Target, a TetR family transcriptional regulator from Pseudomonas: MAFDRTQQLEQALLAVIAAATKMGVSSDALCAEAVGGLMADRNWQWSLSEHKHGAADEIEEALTKYLLAGVAKSPPTYRESPLL

Starting antibody Fv: VH: EVQLVQSGAEVKKPGESLKISCKGSGYDITDRLIGWVRQMPGEGLEWLGIILPKDSLTKYSPSFQGQVTISVDKSINTAYLHWSSLKASDTAMYFCARGHRYFVYDDDDDDDTVPWGQGTLVTVSS VL: EIQMTQSPSTLSASVGDRVTITCRASQSVKNYLAWYQQKPGKAPKLLIYKVSILQSGVPSRFSASGSGTEFTLTISGLQPDDFATYYCQQDSISSWAFGQGTKVEIK

Folding the sequences together gives this model.
Amino acid sequence: MAFDRTQQLEQALLAVIAAATKMGVSSDALCAEAVGGLMADRNWQWSLSEHKHGAADEIEEALTKYLLAGVAKSPPTYRESPLL
Amino acid sequence: EVQLVQSGAEVKKPGESLKISCKGSGYDITDRLIGWVRQMPGEGLEWLGIILPKDSLTKYSPSFQGQVTISVDKSINTAYLHWSSLKASDTAMYFCARGHRYFVYDDDDDDDTVPWGQGTLVTVSS
Amino acid sequence: EIQMTQSPSTLSASVGDRVTITCRASQSVKNYLAWYQQKPGKAPKLLIYKVSILQSGVPSRFSASGSGTEFTLTISGLQPDDFATYYCQQDSISSWAFGQGTKVEIK
């Protein structure tokens, strides 16, 4: 119910981050741009000011989970250890 | 008001295990990364590992992989460092620290501090 | 693994001096660079994060700059409270690394 939707939204956000990385967009640059848009208030009509900090927190948490749980699409010399 | 409070100093023998606690106060420990750092006498700071507490996702420094385990007990707002078999060369001050916010924004009253625990001195000697 | 190298290892200075500490990374760390101050027997204290952003409560005589692989910390008008050891830190979400430290001593 509510737990399923929260998990679905998190997984969707993680999938968008992963797909952008596969397309050559840096995951940290992607998330920084998204957070900047949320804080600008005027850029997106669907963005509600009362939710901007909570949404930014979710983006940071998803980026953190993405980087800790997965292998980044960086050059081999920057690849994280699988054991980490 | 936001603090990390570590367990007290320990004296150990080689081969013994170690468990250091790091209790969060004034915030929910699941809100930020927790990292562990050590400092051998007269030496610099060494990163041991980090944990994302909400998901218990860990990453360890390659130098310490397999020697240390980091964990969280969310119910008591506490992170732990476990060391399974100590050596004399593990004598050090051990710190926990909260990661800073990755995205900073000016109009938020969010806590932007980066507290460190007071340190736990561990002496390993025969 | 990223190696962080500070220079100098030790710096002798007088109150009022302008001091500069350099940090080099073996690979680009983008803007994931922080500076810490540590006094004997104390936990490190964050001074600067994201290369150049001063932490709340840090005096404005501290400043920092740099990008990619080369970064500097500057103290303009050194005060008695500033004699300490300074560390640069790569603090990306997925890994941390510290420089060896720079001890700032009274001349």
């Amino acid at each position: 119910m509510a737990f399923d939707r929260t998990q679905q939204l998190e997984q969707a956000l993680l999938a968008v981050i992963a797909a952008a990385t596969k397309m050559g967009v840096s995951s940290d640059a992607l998330c920084a741009e998204a957070v900047g848009g949320l804080m600008a208030d005027r850029n997106w009509q669907w963005s509600l000011s009362e939710h901007k900090h909570g949404a930014a927190d979710e983006i940071e948490e998803a980026l953190t989970k993405y980087l800790l749980a997965g292998v980044a699409k960086s050059p081999p010399t920057y690849r994280e250890s699988p054991l980490l | 008001e936001v603090q990390l409070v570590q367990s007290g100093a320990e004296v150990k023998k080689p081969g013994e295990s170690l468990k250091i606690s790091c209790k969060g106060s004034g915030y929910d420990i699941t809100d930020r990364l927790i990292g562990w750092v050590r400092q051998m006498p007269g030496e610099g700071l060494e990163w041991l590992g980090i944990i994302l507490p909400k998901d218990s996702l860990t990453k360890y420094s390659p130098s310490f992989q397999g020697q240390v385990t980091i964990s969280v007990d969310k119910s008591i707002n506490t992170a732990y460092l476990h060391w399974s078999s100590l050596k004399a060369s593990d004598t050090a001050m051990y710190f926990c620290a909260r990661g800073h916010r990755y995205f900073v924004y000016d109009d938020d009253d969010d806590d932007d501090t980066v507290p460190w625990g007071q340190g736990t001195l561990v002496t390993v000697s025969s | 693994e990223i190696q962080m190298t500070q220079s100098p290892s030790t710096l002798s200075a007088s109150v009022g001096d302008r001091v500069t500490i350099t940090c080099r990374a073996s690979q680009s760390v983008k803007n994931y660079l922080a500076w810490y101050q540590q006094k004997p027997g104390k936990a490190p204290k964050l001074l600067i994060y994201k290369v150049s952003i001063l932490q709340s409560g840090v005096p404005s005589r501290f400043s920092a700059s740099g990008s990619g692989t080369e970064f500097t910390l500057t103290i303009s008008g050194l005060q008695p409270d500033d004699f300490a050891t300074y560390y640069c830190q790569q603090d990306s979400i997925s890994s941390w690394a510290f420089g060896q430290g720079t001890k700032v001593e009274i001349k």

The site is helical. Target C31, A32, V35, M39, L63, L67 and L68 offer nonpolar surface, D28, D57, E60 and E61 are acidic, and K52 and K65 are basic. In the starting model, heavy-chain CDR-H2 lies along target E61 to L68, CDR-H3 reaches from target D28 to L63, and the light chain meets target D28 and the patch around L67.

Residues are numbered sequentially along each chain, not by an antibody scheme. Each variant is made from, and compared with, the best design so far, called the template. All structures and binding outcomes here are predictions rather than measurements.

## Variant 1

With heavy-chain L52W in CDR-H2, predicted affinity is higher. The leucine lies against target T64 and K65, while the tryptophan covers T64 and E61. Its broad ring probably suits this stretch of helix better, and heavy-chain D55 also loses an unfavorable approach to target E61. W52 joins the template.

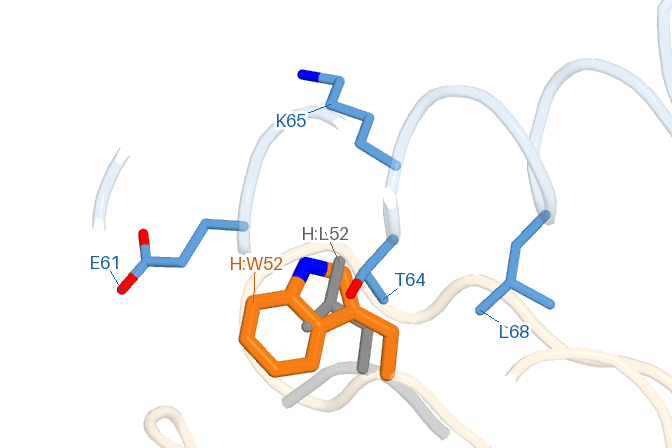
Heavy-chain L52W beside target E61, T64, K65 and L68, with the old side chain in gray, the new one in orange and target residues in blue. Each close-up shows one of several predicted models, with close polar atoms joined by dashes; the discussion ignores those that don't recur across predictions.

## Variant 2

Heavy-chain D31K and Y105R together outperform the template in silico. In CDR-H1, an aspartate uncomfortably near target E61 becomes a lysine that forms a salt bridge with it. In CDR-H3, the arginine gives up tyrosine's contact with target V35 but keeps M39, H53 and A56, adding hydrogen bonds to H53 and salt bridges to D57 and E60. Both mutations bring positive charge to acidic surface, a plausible source of the gain, though their shares cannot be separated. Both are kept.

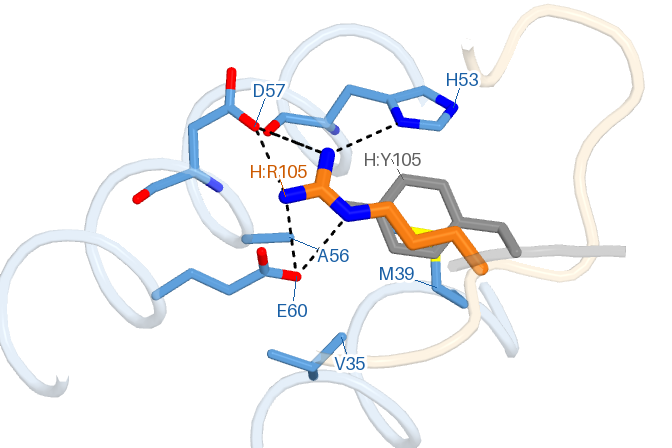
Heavy-chain Y105R with target V35, M39, H53, A56, D57 and E60.

## Variant 3

This variant combines heavy-chain F103S and R105V with light-chain Y32H and I93V, and it ranks far worse. No reliable complex is predicted, so only the old contacts can guide an explanation. In the template, heavy-chain F103 nestles among target C31, A32, V35, E60 and L63. Serine is too small to fill that space, and valine cannot reproduce the salt bridges of heavy-chain R105. The light-chain mutations also shrink residues that touch target D28 and L67. The template stays.

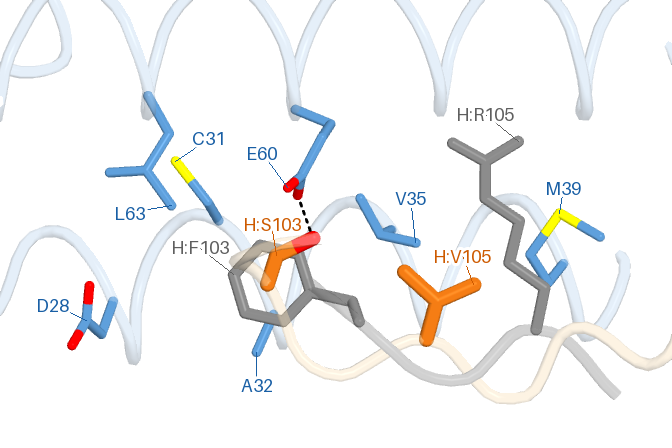
Heavy-chain F103S and R105V with target D28, C31, A32, V35, M39, E60 and L63.

## Variant 4

Predicted affinity is lower with heavy-chain F103Y and R105K. The tyrosine hydrogen-bonds to target D28 but loses C31, and the lysine makes no lasting contact. The antibody shifts, and heavy-chain D107 lets go of target K52 and H53. Charge alone may be insufficient at heavy-chain 105, where arginine's guanidinium can engage several partners at once, but the added hydroxyl at 103 could also be responsible. Neither mutation is kept.

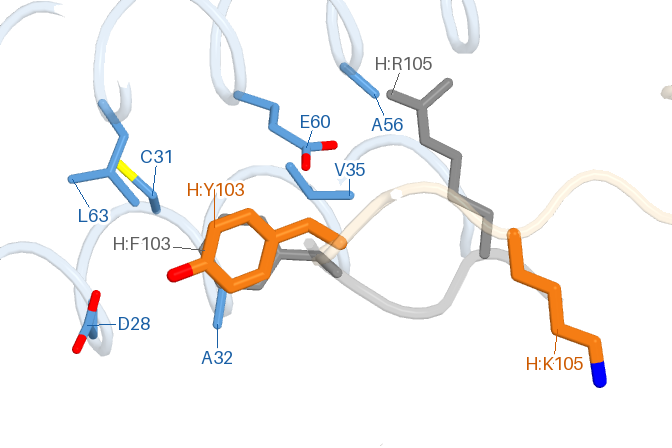
Heavy-chain F103Y and R105K with target D28, C31, A32, V35, A56, E60 and L63.

## Variant 5

Carrying heavy-chain D55E, L57I, R101Y and D107M, the design underperforms in silico. In CDR-H2, the glutamate preserves the salt bridge to target K65, but the isoleucine reaches only L68, losing K65 and A69. In CDR-H3, the tyrosine merely grazes target D57 and E60, with which the arginine paired. The methionine rests against target H53 without aspartate's hydrogen bond or its salt bridge to K52. The binding position moves, and the lost charge pairs may contribute to the decline. The template is unchanged.

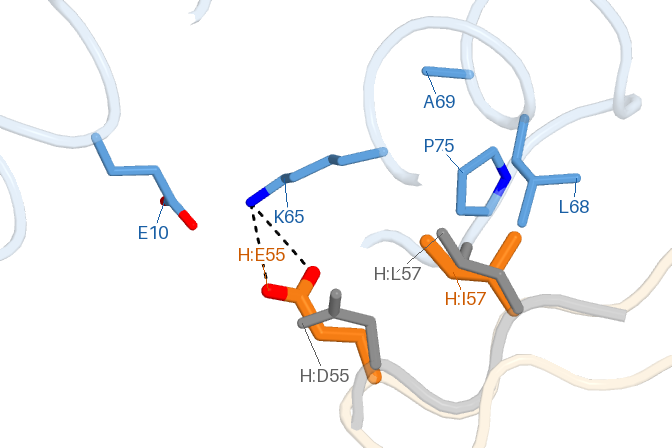
Heavy-chain D55E and L57I with target E10, K65, L68, A69 and P75.

## Variant 6

Heavy-chain L57V on its own ranks worse. Leucine spans target K65, L68 and A69, whereas valine touches only L68. Light-chain contacts with target D28 and T64 also drop out. A shorter side chain that branches near the backbone seems to lack the reach needed here, so leucine remains.

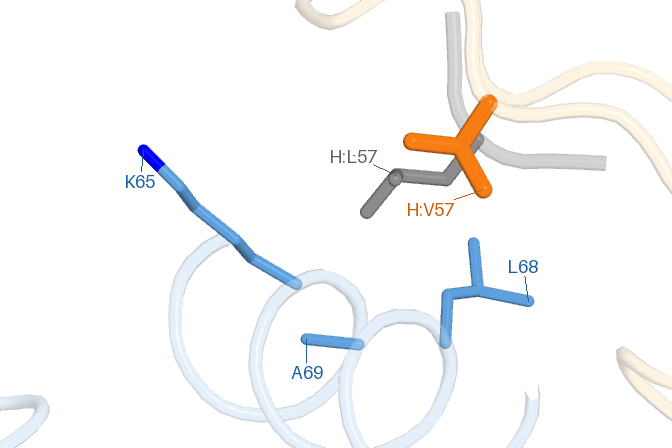
Heavy-chain L57V with target K65, L68 and A69.

## Variant 7

Light-chain S94T, in CDR-L3, gives higher predicted affinity. Serine has no persistent partner, but threonine settles against target L67 and L68. The extra methyl group probably helps cover these leucines at little steric cost. Farther away, heavy-chain D106 gains contact with target M39 and a salt bridge to K52. T94 is carried forward.

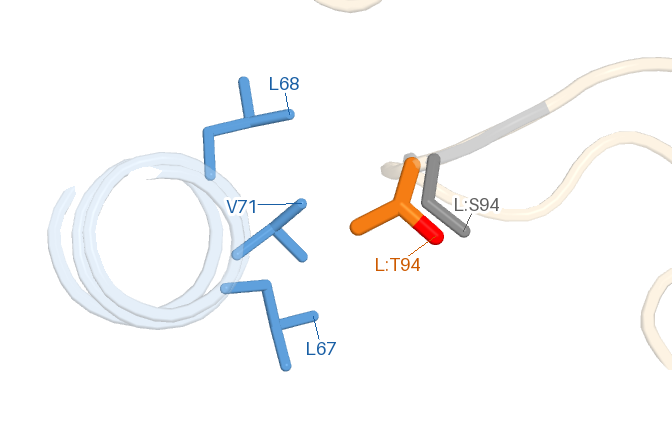
Light-chain S94T with target L67, L68 and V71.

## Variant 8

Pairing heavy-chain W52K with light-chain Y32H lowers predicted affinity. The lysine forms a salt bridge with target E61 and lies along T64, K65 and L68, but heavy-chain K31 and K54 lose their bridges to target E61 and E10. The histidine retains tyrosine's hydrogen bond to target D28 without its close packing. The new charge pair may simply displace an existing one while sacrificing tryptophan's broad surface. Both mutations are dropped.

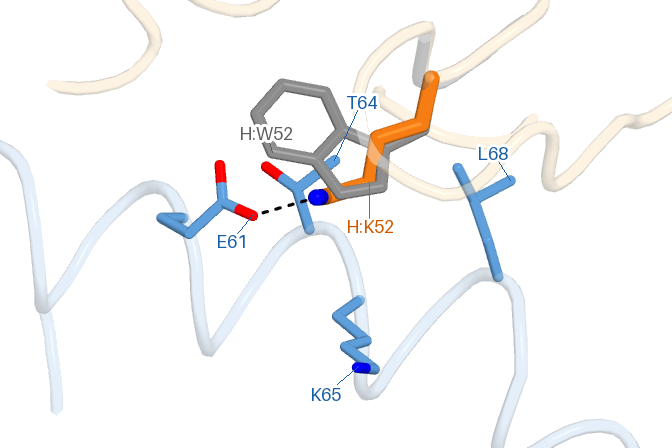
Heavy-chain W52K with target E61, T64, K65 and L68.

## Variant 9

Heavy-chain L57H with light-chain Y32N ranks far worse. The histidine keeps target L68 but trades K65 and A69 for K73, and the asparagine only brushes target D28. The antibody is displaced, with heavy-chain L33 leaving target T64. The loss of leucine's contacts echoes variant 6, although either mutation could contribute. The template stands.

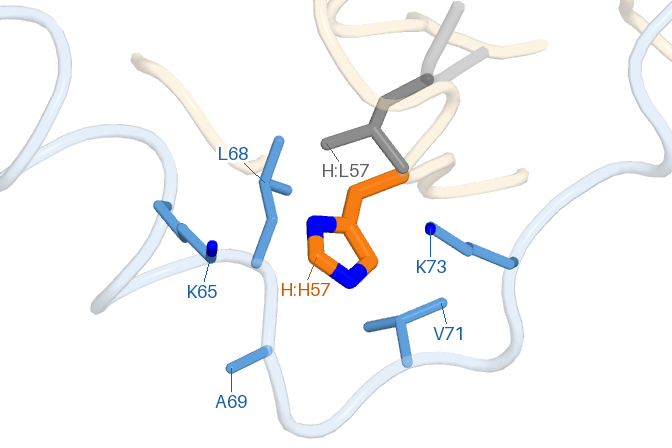
Heavy-chain L57H with target K65, L68, A69, V71 and K73.

## Variant 10

With heavy-chain W52H, D55I and D106E plus light-chain T94M, predicted affinity is much lower. The histidine no longer reaches target E61, and the isoleucine touches T64 and K65 but cannot pair with the lysine's charge. The glutamate loses aspartate's hold on target M39, K52 and H53 despite having the same charge. The methionine still meets target L67 and L68, so the contact losses point more toward the heavy chain. None of these mutations is kept.

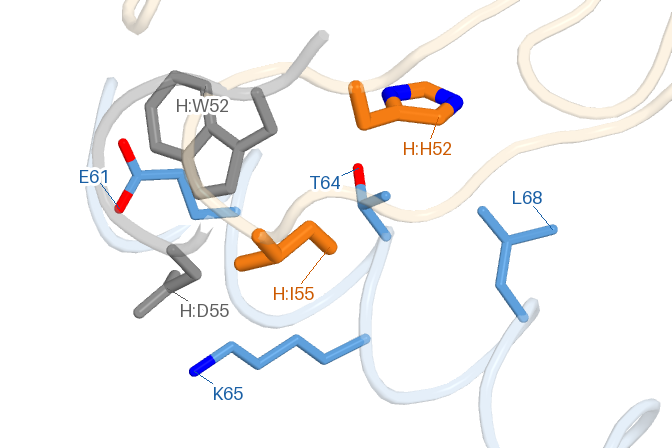
Heavy-chain W52H and D55I with target E61, T64, K65 and L68.

## Variant 11

The heavy-chain pair L33S and W52Y underperforms in silico by a wide margin. In CDR-H1, serine gives up leucine's contact with target T64. The tyrosine keeps target T64 and L68 but misses E61, and the salt bridges from heavy-chain K31 to target E61 and K54 to target E10 disappear. Shrinking both side chains probably loosens the fit around this helix. The template is retained.

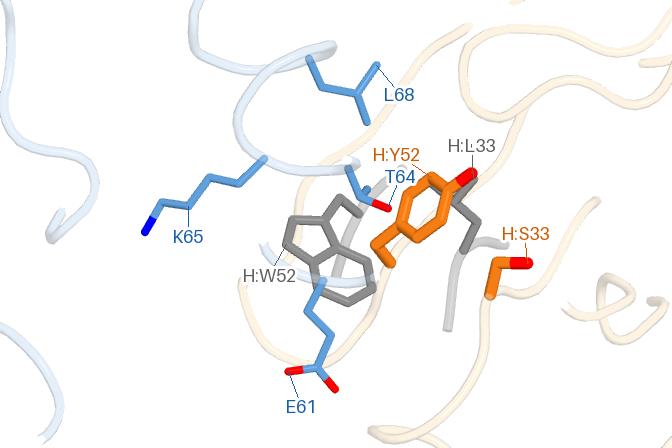
Heavy-chain W52Y and L33S with target E61, T64, K65 and L68.

## Variant 12

Heavy-chain D55R, L57V and D108A, together with light-chain K30N, rank far worse. The prediction yields no dependable arrangement of the complex. The arginine would put positive charge beside target K65, formerly aspartate's partner, and the valine is already unfavorable alone. The asparagine cannot keep lysine's salt bridge to target D28, while heavy-chain D108 has little contact to lose. These are possible causes only, and the variant is set aside.

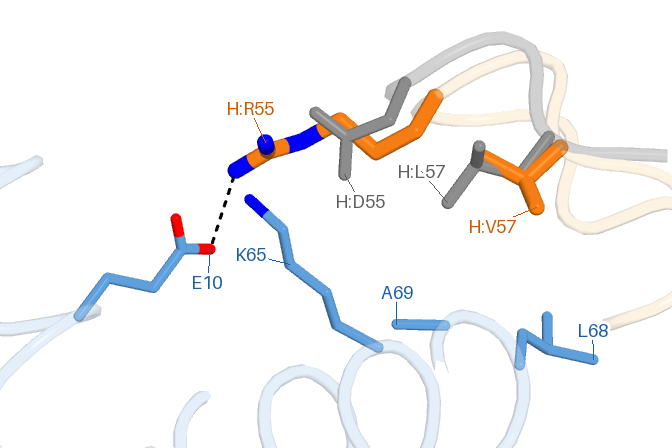
Heavy-chain L57V and D55R with target E10, K65, L68 and A69.

## Variant 13

Predicted affinity is higher with heavy-chain T58V, G99P and D109S plus light-chain Y32S. Heavy-chain 58 and 99 have no stable target contact before or after, though proline may stiffen the base of CDR-H3. Heavy-chain S109 hydrogen-bonds to target H53, which the aspartate hardly reached, and removes a negative charge from a very acidic loop.

Light-chain S32 gives up target D28, while heavy-chain Y102 gains packing and a hydrogen bond there. Heavy-chain K31 and R105 lose salt bridges to target E61 and E60, respectively. These mixed changes do not single out a cause, and all the mutations enter the template.

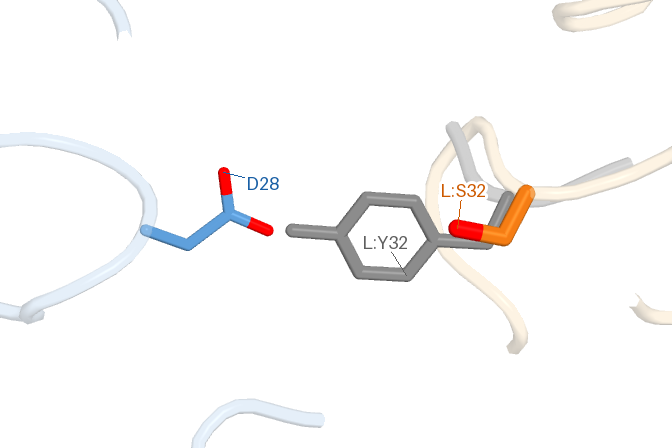
Light-chain Y32S with target D28.

## Variant 14

Heavy-chain W52D and light-chain K30G leave predicted affinity far lower. Tryptophan covers target E61, T64, K65 and L68, but aspartate touches only T64 and brings negative charge toward an acidic area. The complex rearranges, and heavy-chain F103 loses its backbone hydrogen bond to target E60. Light-chain K30 has no regular contact in this template, making the lost tryptophan the likelier cause. Neither mutation is adopted.

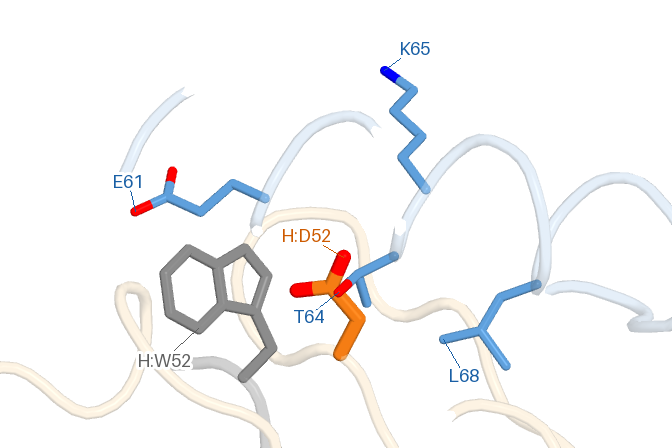
Heavy-chain W52D with target E61, T64, K65 and L68.

## Variant 15

Heavy-chain K59S ranks about the same as the template. Lysine and serine alike only skim target L68 and V71, suggesting that this CDR-H2 position contributes little. The lysine stays.

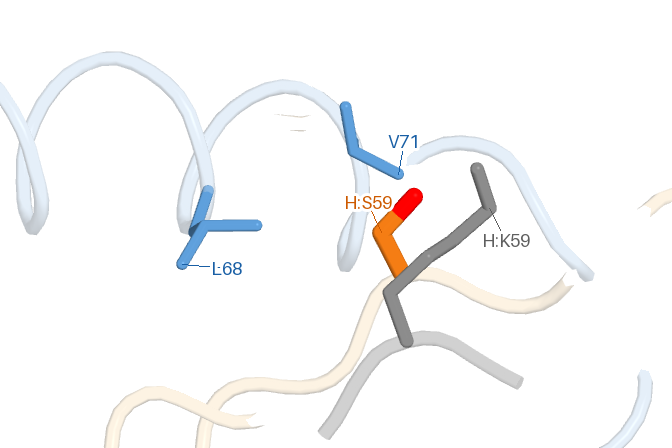
Heavy-chain K59S with target L68 and V71.

## Variant 16

Combining heavy-chain I50K, L57V, Y102W and S109T, this variant underperforms in silico. The lysine loses isoleucine's faint contact with target L68, and the valine again misses K65 and A69. The tryptophan keeps tyrosine's interactions with target D28 and E60 but loses L63, while the threonine preserves the hydrogen bond to H53. Since L57V is unfavorable alone, the other mutations cannot be judged from this result. The template holds.

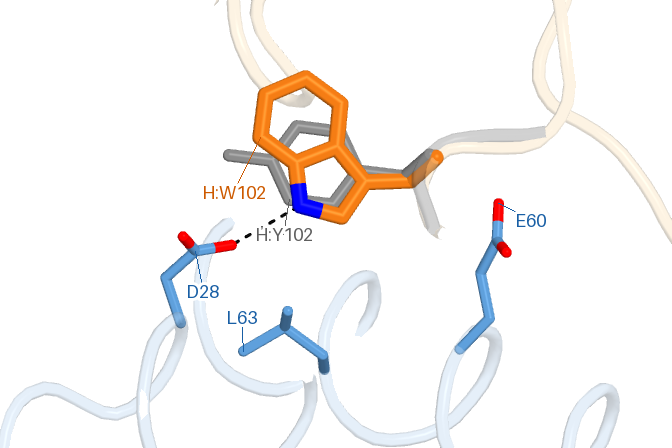
Heavy-chain Y102W with target D28, E60 and L63.

## The final design

Variant 13 is the best overall: VH: EVQLVQSGAEVKKPGESLKISCKGSGYDITKRLIGWVRQMPGEGLEWLGIIWPKDSLVKYSPSFQGQVTISVDKSINTAYLHWSSLKASDTAMYFCARPHRYFVRDDDSDDDTVPWGQGTLVTVSS VL: EIQMTQSPSTLSASVGDRVTITCRASQSVKNSLAWYQQKPGKAPKLLIYKVSILQSGVPSRFSASGSGTEFTLTISGLQPDDFATYYCQQDSITSWAFGQGTKVEIK

It carries heavy-chain D31K, L52W, T58V, G99P, Y105R and D109S, and light-chain Y32S and S94T. It ranks far better than the starting antibody, and its interface is predicted with confidence.

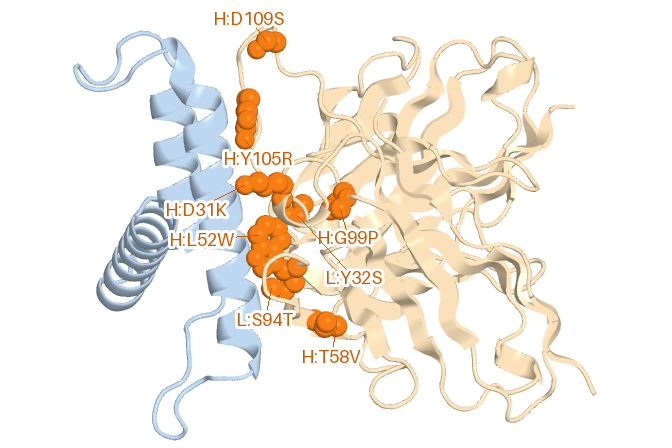
The whole final complex, with the target in pale blue, the antibody in pale orange and side chains that differ from the start as orange spheres.

## What this target wants

The predictions favor close coverage of the target helix from E61 to V71. The clearest evidence comes from single mutations: a broad tryptophan at heavy-chain 52, leucine rather than valine at heavy-chain 57, and threonine rather than serine at light-chain 94. Heavy-chain L33 and light-chain I93 add nonpolar contact around target T64.

In CDR-H3, the models favor aromatic rings at heavy-chain 102 and 103, with tyrosine bonding to target D28 and phenylalanine filling the space by C31, A32, V35 and L63. They also favor locally matched charges. Heavy-chain R101 and R105 face target D57, heavy-chain K54 faces target E10 and E61, and heavy-chain D55 and D107 pair with target K65 and K52, respectively. Target H53 takes hydrogen bonds from heavy-chain R105, D107 and S109. Support for these preferences rests on modelled contacts and combined mutations, so it is less direct.

The predictions argue against shrinking the main nonpolar side chains, breaking those charge pairs, or assuming that a like-charged replacement will keep the same contacts. Heavy-chain 59 tolerates serine, and light-chain 32 need not touch the target in the final design.